# Design review: a minibinder for a ClbS/DfsB family protein

The target is a ClbS/DfsB family four-helix bundle protein from Candidatus Saccharibacteria.

Target sequence: MPIPAHKSALQHAIRHECAALWPLLEAAAPWADELVLPGQIKGTMMNPHQLASYLLGWATTVLEWGSEYHQTHMVPTIITTGYGAVAQKFYMQYADIAYGAVLTKLDEAVAAIDQLIEQTSEDDLYRVVWYRTKTSGREYTMARIIELNTVAPLRNAHGRLRKAMEEREDEHATKRSFA

Starting binder: MEKFDPREEEEAIAQVLKKAAKNGFTPRQLVQFYDFLKENPEALIEIFLENQENDEYIFGYRD

Predicted complex (target, then binder):
Amino acid sequence: MPIPAHKSALQHAIRHECAALWPLLEAAAPWADELVLPGQIKGTMMNPHQLASYLLGWATTVLEWGSEYHQTHMVPTIITTGYGAVAQKFYMQYADIAYGAVLTKLDEAVAAIDQLIEQTSEDDLYRVVWYRTKTSGREYTMARIIELNTVAPLRNAHGRLRKAMEEREDEHATKRSFA
Amino acid sequence: MEKFDPREEEEAIAQVLKKAAKNGFTPRQLVQFYDFLKENPEALIEIFLENQENDEYIFGYRD
């Protein structure tokens, strides 16, 4: 899927996906530590608390990269590992923070990313390469990295959480029907 | 393959932890991650494979 074509479209896409997800994150609160859904990679599971922590961890990472760029006027060093390891890191990082507080932090982080985009020129967002893969030589601009760590994971979280909550409701309705 | 044999498991964990340390895991996080990997052999395999030449899938969502 192509990324939003310009700065305001990127900001709109982030707000749109966050607004779509938010009611589900709030509705999941009674089961935030109990509702189980597939994790970020095969062989792992997560709950809504961990899903929110994963989203917050990436949003925070984007802000750290953006802050480094603006403070130094140099492309930040992107040091990464795969989704499975990163997911566990973020789950551990926020494990002792209550679900409601994780949601508050995520909301604040998304708002801060909007300001980061606002403060960054169109050229810096769309023409400066921040990362190049060694395998295929694929280039990632700042805008692409922001999209991959906000728009895309928010949309994915929405689909995952909606499915998990629908399955919970169907199971609940089925038990009432056979009782 | 659902899990490594014991010798391969030890080597896989070491490689996964080495990369995690380079990716900003704190010492406490590394201890917790070690425990997670020991307790979840299927996840160890998937994370190990994910770490092999997969710099295409290193952001918050897979394309």

Every structure and every verdict on binding here comes from computation, not from experiment.

## 1. Q32V+E46P+E50K

Q32V+E46P+E50K is predicted to destabilize the complex severely, so the starting design remains the incumbent. There, binder Q32 touches target M92, binder E46 lies against target K42, and binder E50 hydrogen-bonds to the target backbone at Y83 and G84. The mutant cannot be placed reliably. Lysine cannot accept hydrogen bonds as glutamate does, and proline may distort helix 3; either could be responsible.

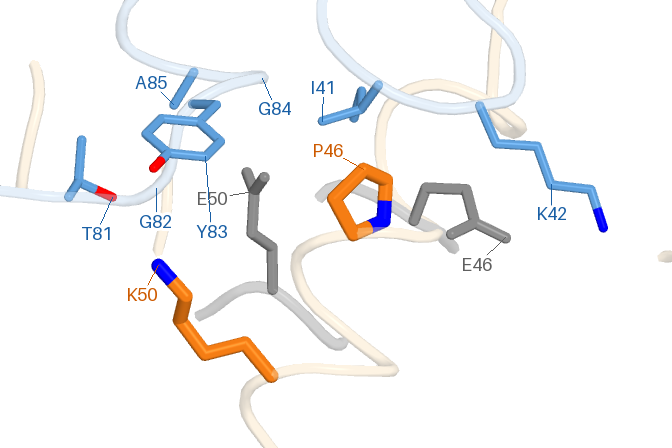
E50K and E46P overlaid on the incumbent's pose, with old side chains gray, new ones orange, and target residues, including K42, Y83 and G84, blue. Throughout, dashed lines are the polar contacts of just the one model drawn; the text follows the consensus of the predictions, so the two can differ.

## 2. N23Y+F25E+E53S

A large destabilization is predicted for N23Y+F25E+E53S, which has no dependable bound model. In the incumbent, N23 fits against target I79 and T81, while binder F25 covers target A85, K89 and M92. Tyrosine may crowd the first site, and glutamate brings charge to largely nonpolar packing at the second. Binder E53 only grazes the target.

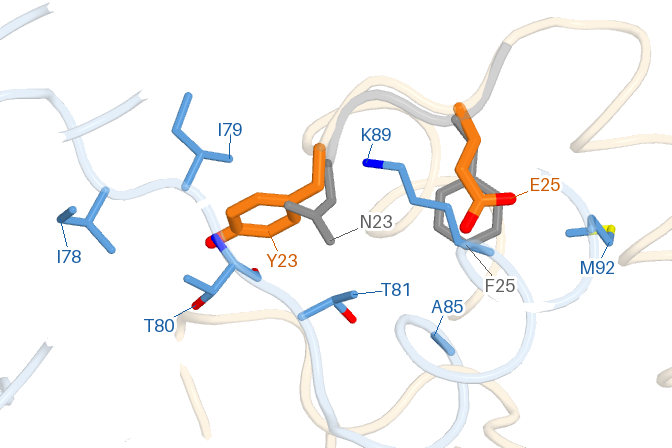
N23Y and F25E on the incumbent's pose, near target I79, T81, A85 and M92.

## 3. F36M+D55Y+E56F

With F36M+D55Y+E56F, predicted stability falls sharply and the binding geometry becomes uncertain. The incumbent's D55 and E56 hydrogen-bond to the target's T133–S136 stretch, and E56 also pairs with target R138. Aromatic replacements probably cannot reproduce this polar network, though binder F36, which meets target T44 and Q88, changes too.

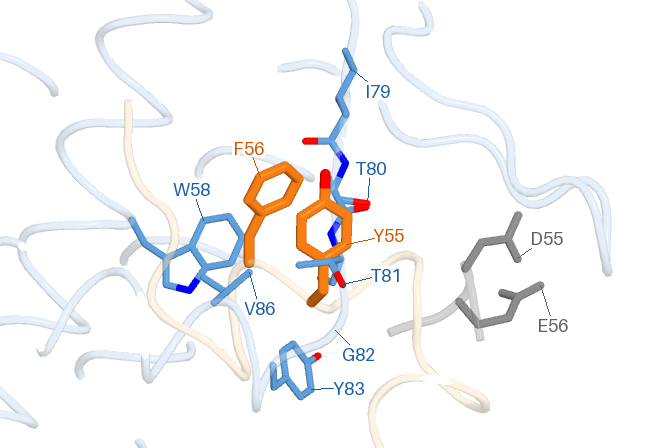
E56F and D55Y superimposed on the incumbent's pose, with target W58, T80, T81 and Y83.

## 4. E46W+D55L+Y57F

E46W+D55L+Y57F is expected to destabilize the complex greatly, and yields no trustworthy pose. Leucine lacks the carboxylate that binder D55 offers to target K134 and T135. The other substitutions add bulk beside target K42 and remove a hydroxyl from the ring against target Y83. Their effects cannot be separated.

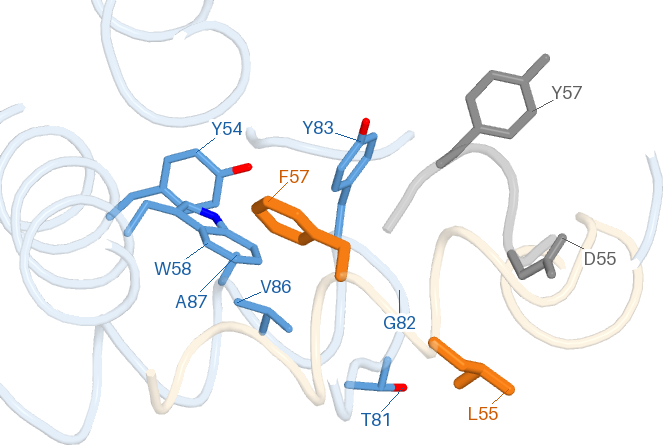
D55L and Y57F on the incumbent's pose, with target Y54, W58 and Y83.

## 5. F25M+G60D+Y61D

F25M+G60D+Y61D is predicted to stabilize the complex and becomes the incumbent. Binder M25 covers the same target residues as F25: A85, K89 and M92. G60D trades backbone hydrogen bonds to target Y54 and N149 for a salt bridge with target R138. Y61D gives up contacts with target Y83, L148, A152 and N156 and finds no stable partner.

The tail rearranges, so that binder R62 now hydrogen-bonds to target N149 and the L148 backbone. Binder K19 and N23 also gain hydrogen bonds to target T81. These polar gains may outweigh the losses, but no single substitution can be credited.

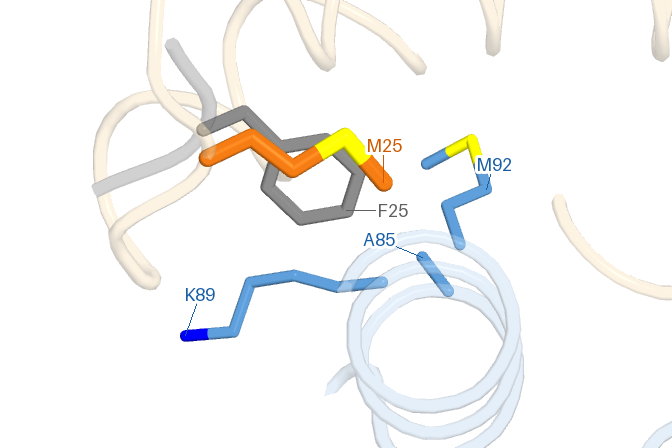
F25M beside target A85, K89 and M92.

## 6. Q32N+F33Y+F36V

The prediction for Q32N+F33Y+F36V is a much less stable complex, with no reliable placement. All of these sit on helix 2, where binder Q32 meets target M92 and both phenylalanines lean on target Q88. The added hydroxyl may fit poorly near target A85, while asparagine and valine may be too short to preserve the packing.

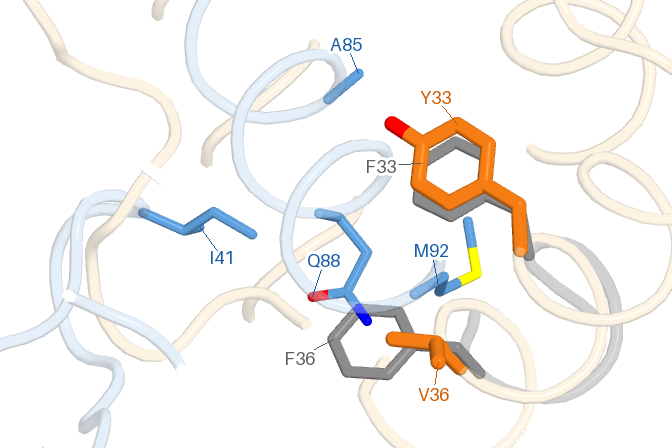
F33Y and F36V overlaid on the incumbent's pose, near target I41, A85, Q88 and M92.

## 7. A20I+N23L+R62W

Modelled stability drops steeply with A20I+N23L+R62W, leaving the pose in doubt. Binder R62 lies against target W58 and Y83 while bonding to L148 and N149, a combination of reach and polarity that tryptophan is unlikely to match. Leucine removes the binder N23 amide that bonds to target T81, and isoleucine enlarges a residue that only brushes target A85.

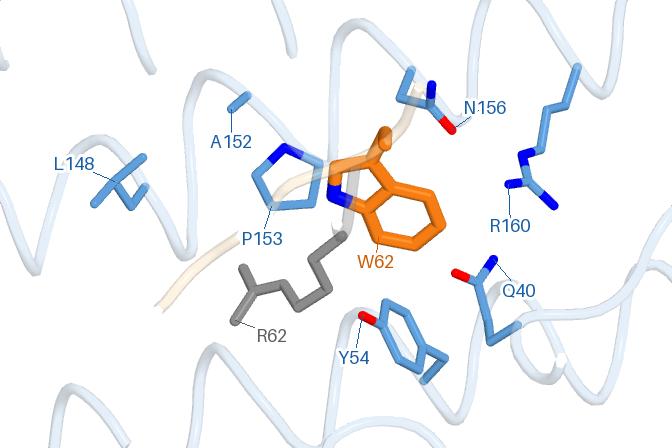
R62W with target Y54, L148, A152 and N156.

## 8. F33S+N51H+D55E

F33S+N51H+D55E is predicted to be strongly destabilizing, and its contacts cannot be assigned. Serine probably leaves a gap where binder F33 meets target A85 and Q88. D55E keeps the charge, but its extra length may misalign hydrogen bonds to target Y131 and K134. Binder N51 has little contact to lose.

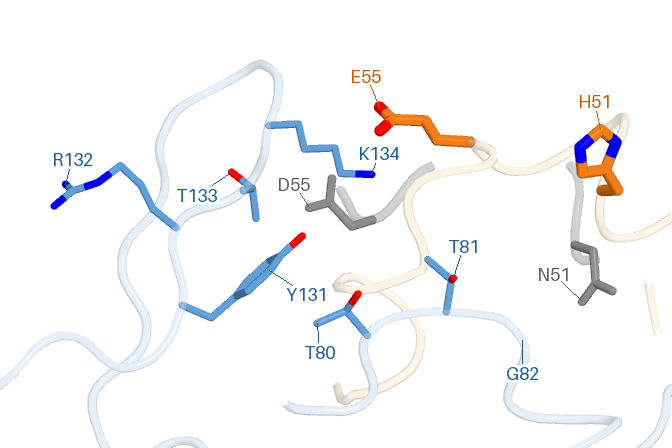
D55E and N51H on the incumbent's pose, near target G82, Y131, T133 and K134.

## 9. M25F+Q29M+I58F

A more stable complex is predicted for M25F+Q29M+I58F, which takes over as the incumbent and retains G60D+Y61D. Binder position 25 returns to phenylalanine with the same partners. Q29M shifts contact from target M92 to K89 and Q93, and I58F adds target T80 to the existing contact with Y83.

Elsewhere, binder F36 reaches target I41 and binder I47 reaches target A85, while binder Q32 leaves target M92. Broader nonpolar packing is a plausible reason for the combined gain.

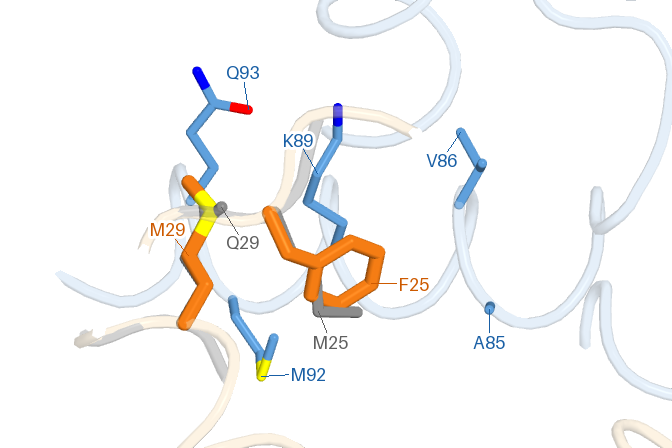
M25F and Q29M beside target A85, K89, M92 and Q93.

## 10. N51V+D61R+D63F

N51V+D61R+D63F destabilizes the modelled complex heavily, and no credible pose emerges. The incumbent's D63 hydrogen-bonds to target Y54 and rests on A152 and P153. Binder N51 and D61 hardly engage the target, although reversing the charge at 61 could disturb the tail near target R138. The contacts do not settle the cause.

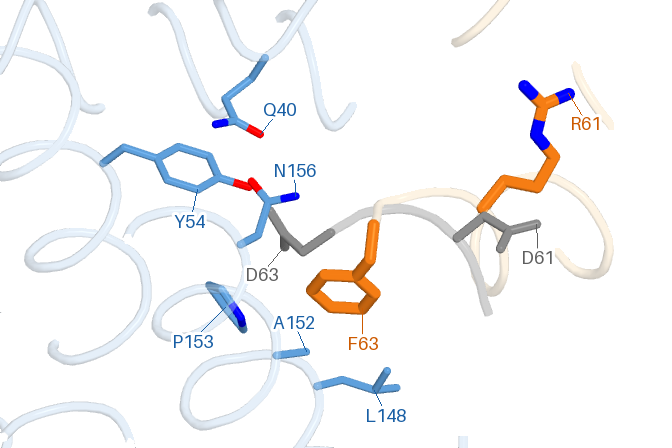
D63F and D61R with target Y54, A152, P153 and N156.

## 11. N23L+D55P+F59E

N23L+D55P+F59E is predicted to destabilize the complex, though the binder still docks. Binder L23 keeps its backbone hydrogen bond to target K89 and touches G82 and V86, but loses the bond to target T81. Binder P55 forfeits the hydrogen bonds to target Y131 and K134. Binder E59 has no lasting contact, whereas F59 nestles among target Y131, Y140, I145 and L148. Any of these losses may contribute.

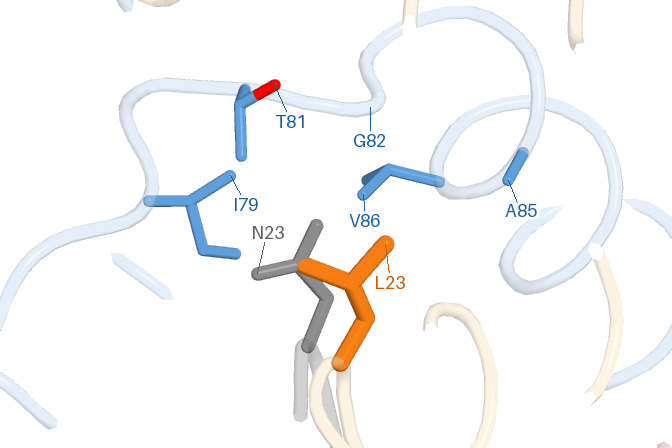
N23L among target I79, T81, G82 and V86.

## 12. N54G+F59E+D63F

Predicted stability is essentially unchanged by N54G+F59E+D63F, so the incumbent stays. This time binder E59 forms salt bridges with target R138 and R144, hydrogen-bonds to Y140 and still touches L148. Binder F63 loses the bond to target Y54 but extends its packing to target N156. Position 54 remains marginal.

The new contacts appear to offset the old. Neither F59E nor D63F is therefore harmful in every setting, which suggests that mutants 10 and 11 owe their outcomes at least partly to the accompanying substitutions.

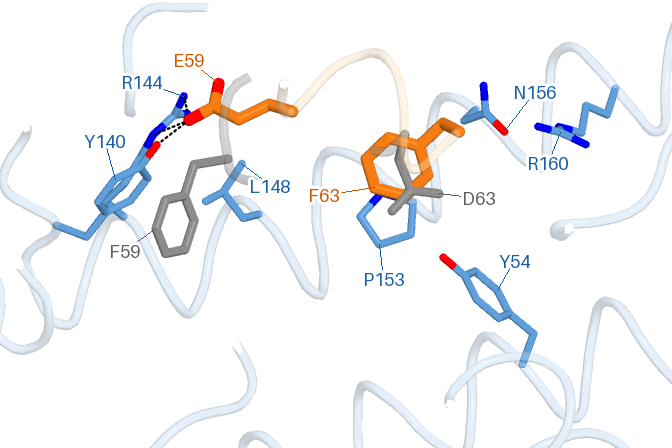
F59E and D63F with target Y54, Y140, R144, P153 and N156.

## 13. I47E+E56D+D63H

For I47E+E56D+D63H, the computed result is a major destabilization with no settled binding mode. Glutamate puts a charge where binder I47 meets the nonpolar target residues I41 and A85. Shortening binder E56 may pull its carboxylate away from target T133 and S136, and histidine may alter the bond from binder position 63 to target Y54.

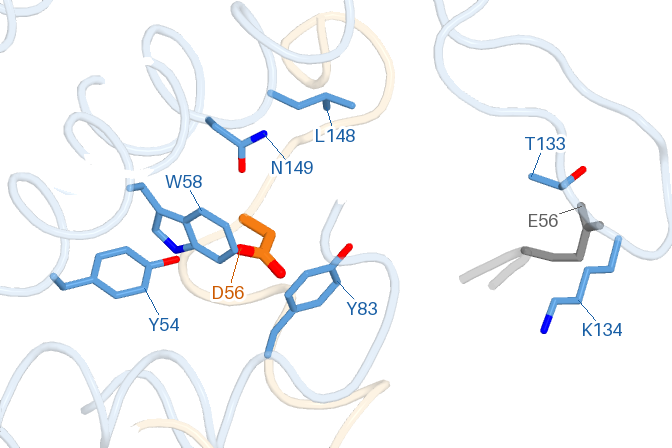
E56D superimposed on the incumbent's pose, with target Y83, T133 and K134.

## 14. K19I+D55Y+R62M

The complex is predicted to be far less stable with K19I+D55Y+R62M, and the binder's position is unresolved. Each substitution replaces a hydrogen-bonding binder residue: K19 bonds to target T81, D55 to target Y131 and K134, and R62 to target L148 and N149. More hydrophobic side chains probably cannot compensate at these polar sites.

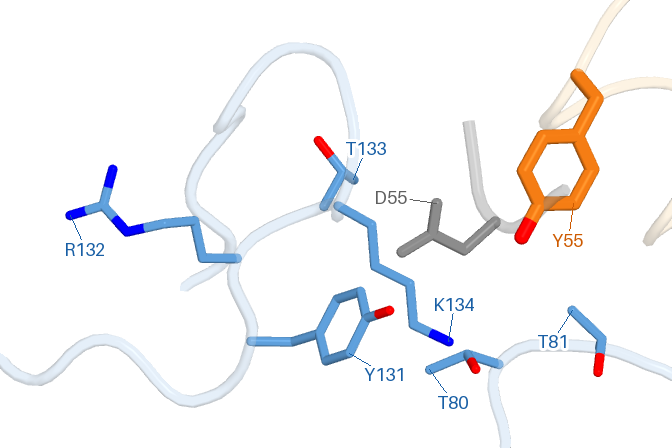
D55Y on the incumbent's pose, near target Y131, T133 and K134.

## 15. M29S+E56S+F58S

M29S+E56S+F58S brings a large predicted destabilization. A bound pose survives, but the serines appear too short to engage. Binder S29 loses target K89 and Q93, binder S56 loses the hydrogen bonds to target T133 and S136, and binder S58 only skims target Y83. Binder D55 also stops packing against target Y131.

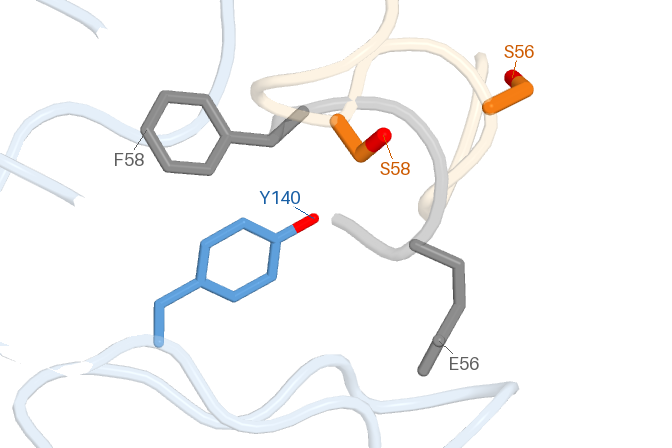
E56S and F58S with target Y140, the incumbent overlaid on the mutant's pose.

## 16. F25M+E46P+E56M

F25M+E46P+E56M is predicted to destabilize the complex drastically, with no convincing bound arrangement. Since mutant 5 accommodates M25, suspicion falls on the other substitutions. Proline may disrupt binder helix 3 beside target K42, and methionine cannot replace the hydrogen bonds from binder E56 to target T133 and S136.

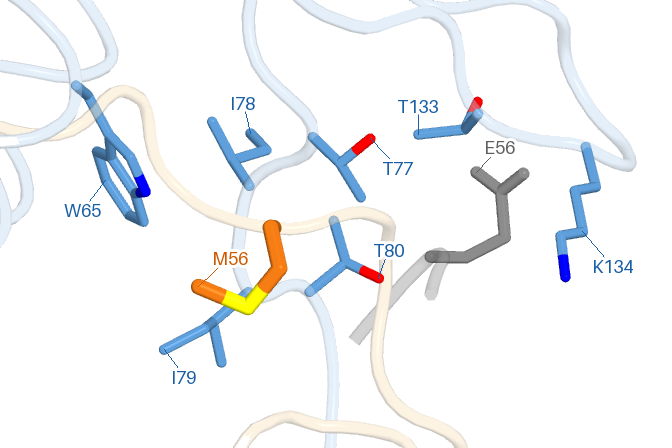
E56M on the incumbent's pose, with target I78, T80, T133 and K134.

## Final design and what the target favors

The best design by prediction is mutant 9, which differs from the start by Q29M+I58F+G60D+Y61D and has a confidently modelled interface.

Final sequence: MEKFDPREEEEAIAQVLKKAAKNGFTPRMLVQFYDFLKENPEALIEIFLENQENDEYFFDDRD

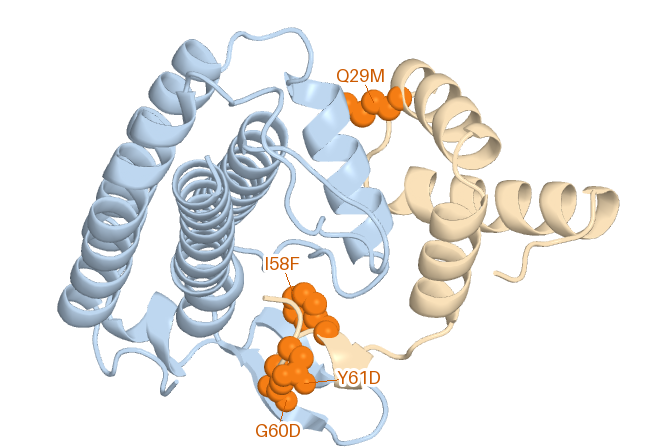
The final complex, with the target pale blue, the binder pale orange and the side chains of Q29M+I58F+G60D+Y61D as orange spheres.

Because substitutions come in groups, preferences at single positions are inferences. On the binder's helical body, the predictions favor nonpolar side chains facing target I41 and the A85–Q93 helix: phenylalanine or methionine at 25, with M29, F33, F36 and I47. Alongside them, binder K19, N23 and E50 supply hydrogen bonds to target T81 and G84.

In the binder's tail, they favor D55 and E56 for the target's Y131–S136 stretch, F58 against target T80 and Y83, D60 opposite target R138, and R62 reaching target L148 and N149. Binder positions 59 and 63 look more adaptable: F59 with D63 fares about the same as E59 with F63 in the presence of G54.

The predictions argue against proline in helix 3, charge at binder positions 25 or 47, and shrinking the large packing residues. Binder N23, D55, E56 and R62 are best retained, since every mutant that replaces one is predicted to destabilize the complex, even those that swap one acid for the other.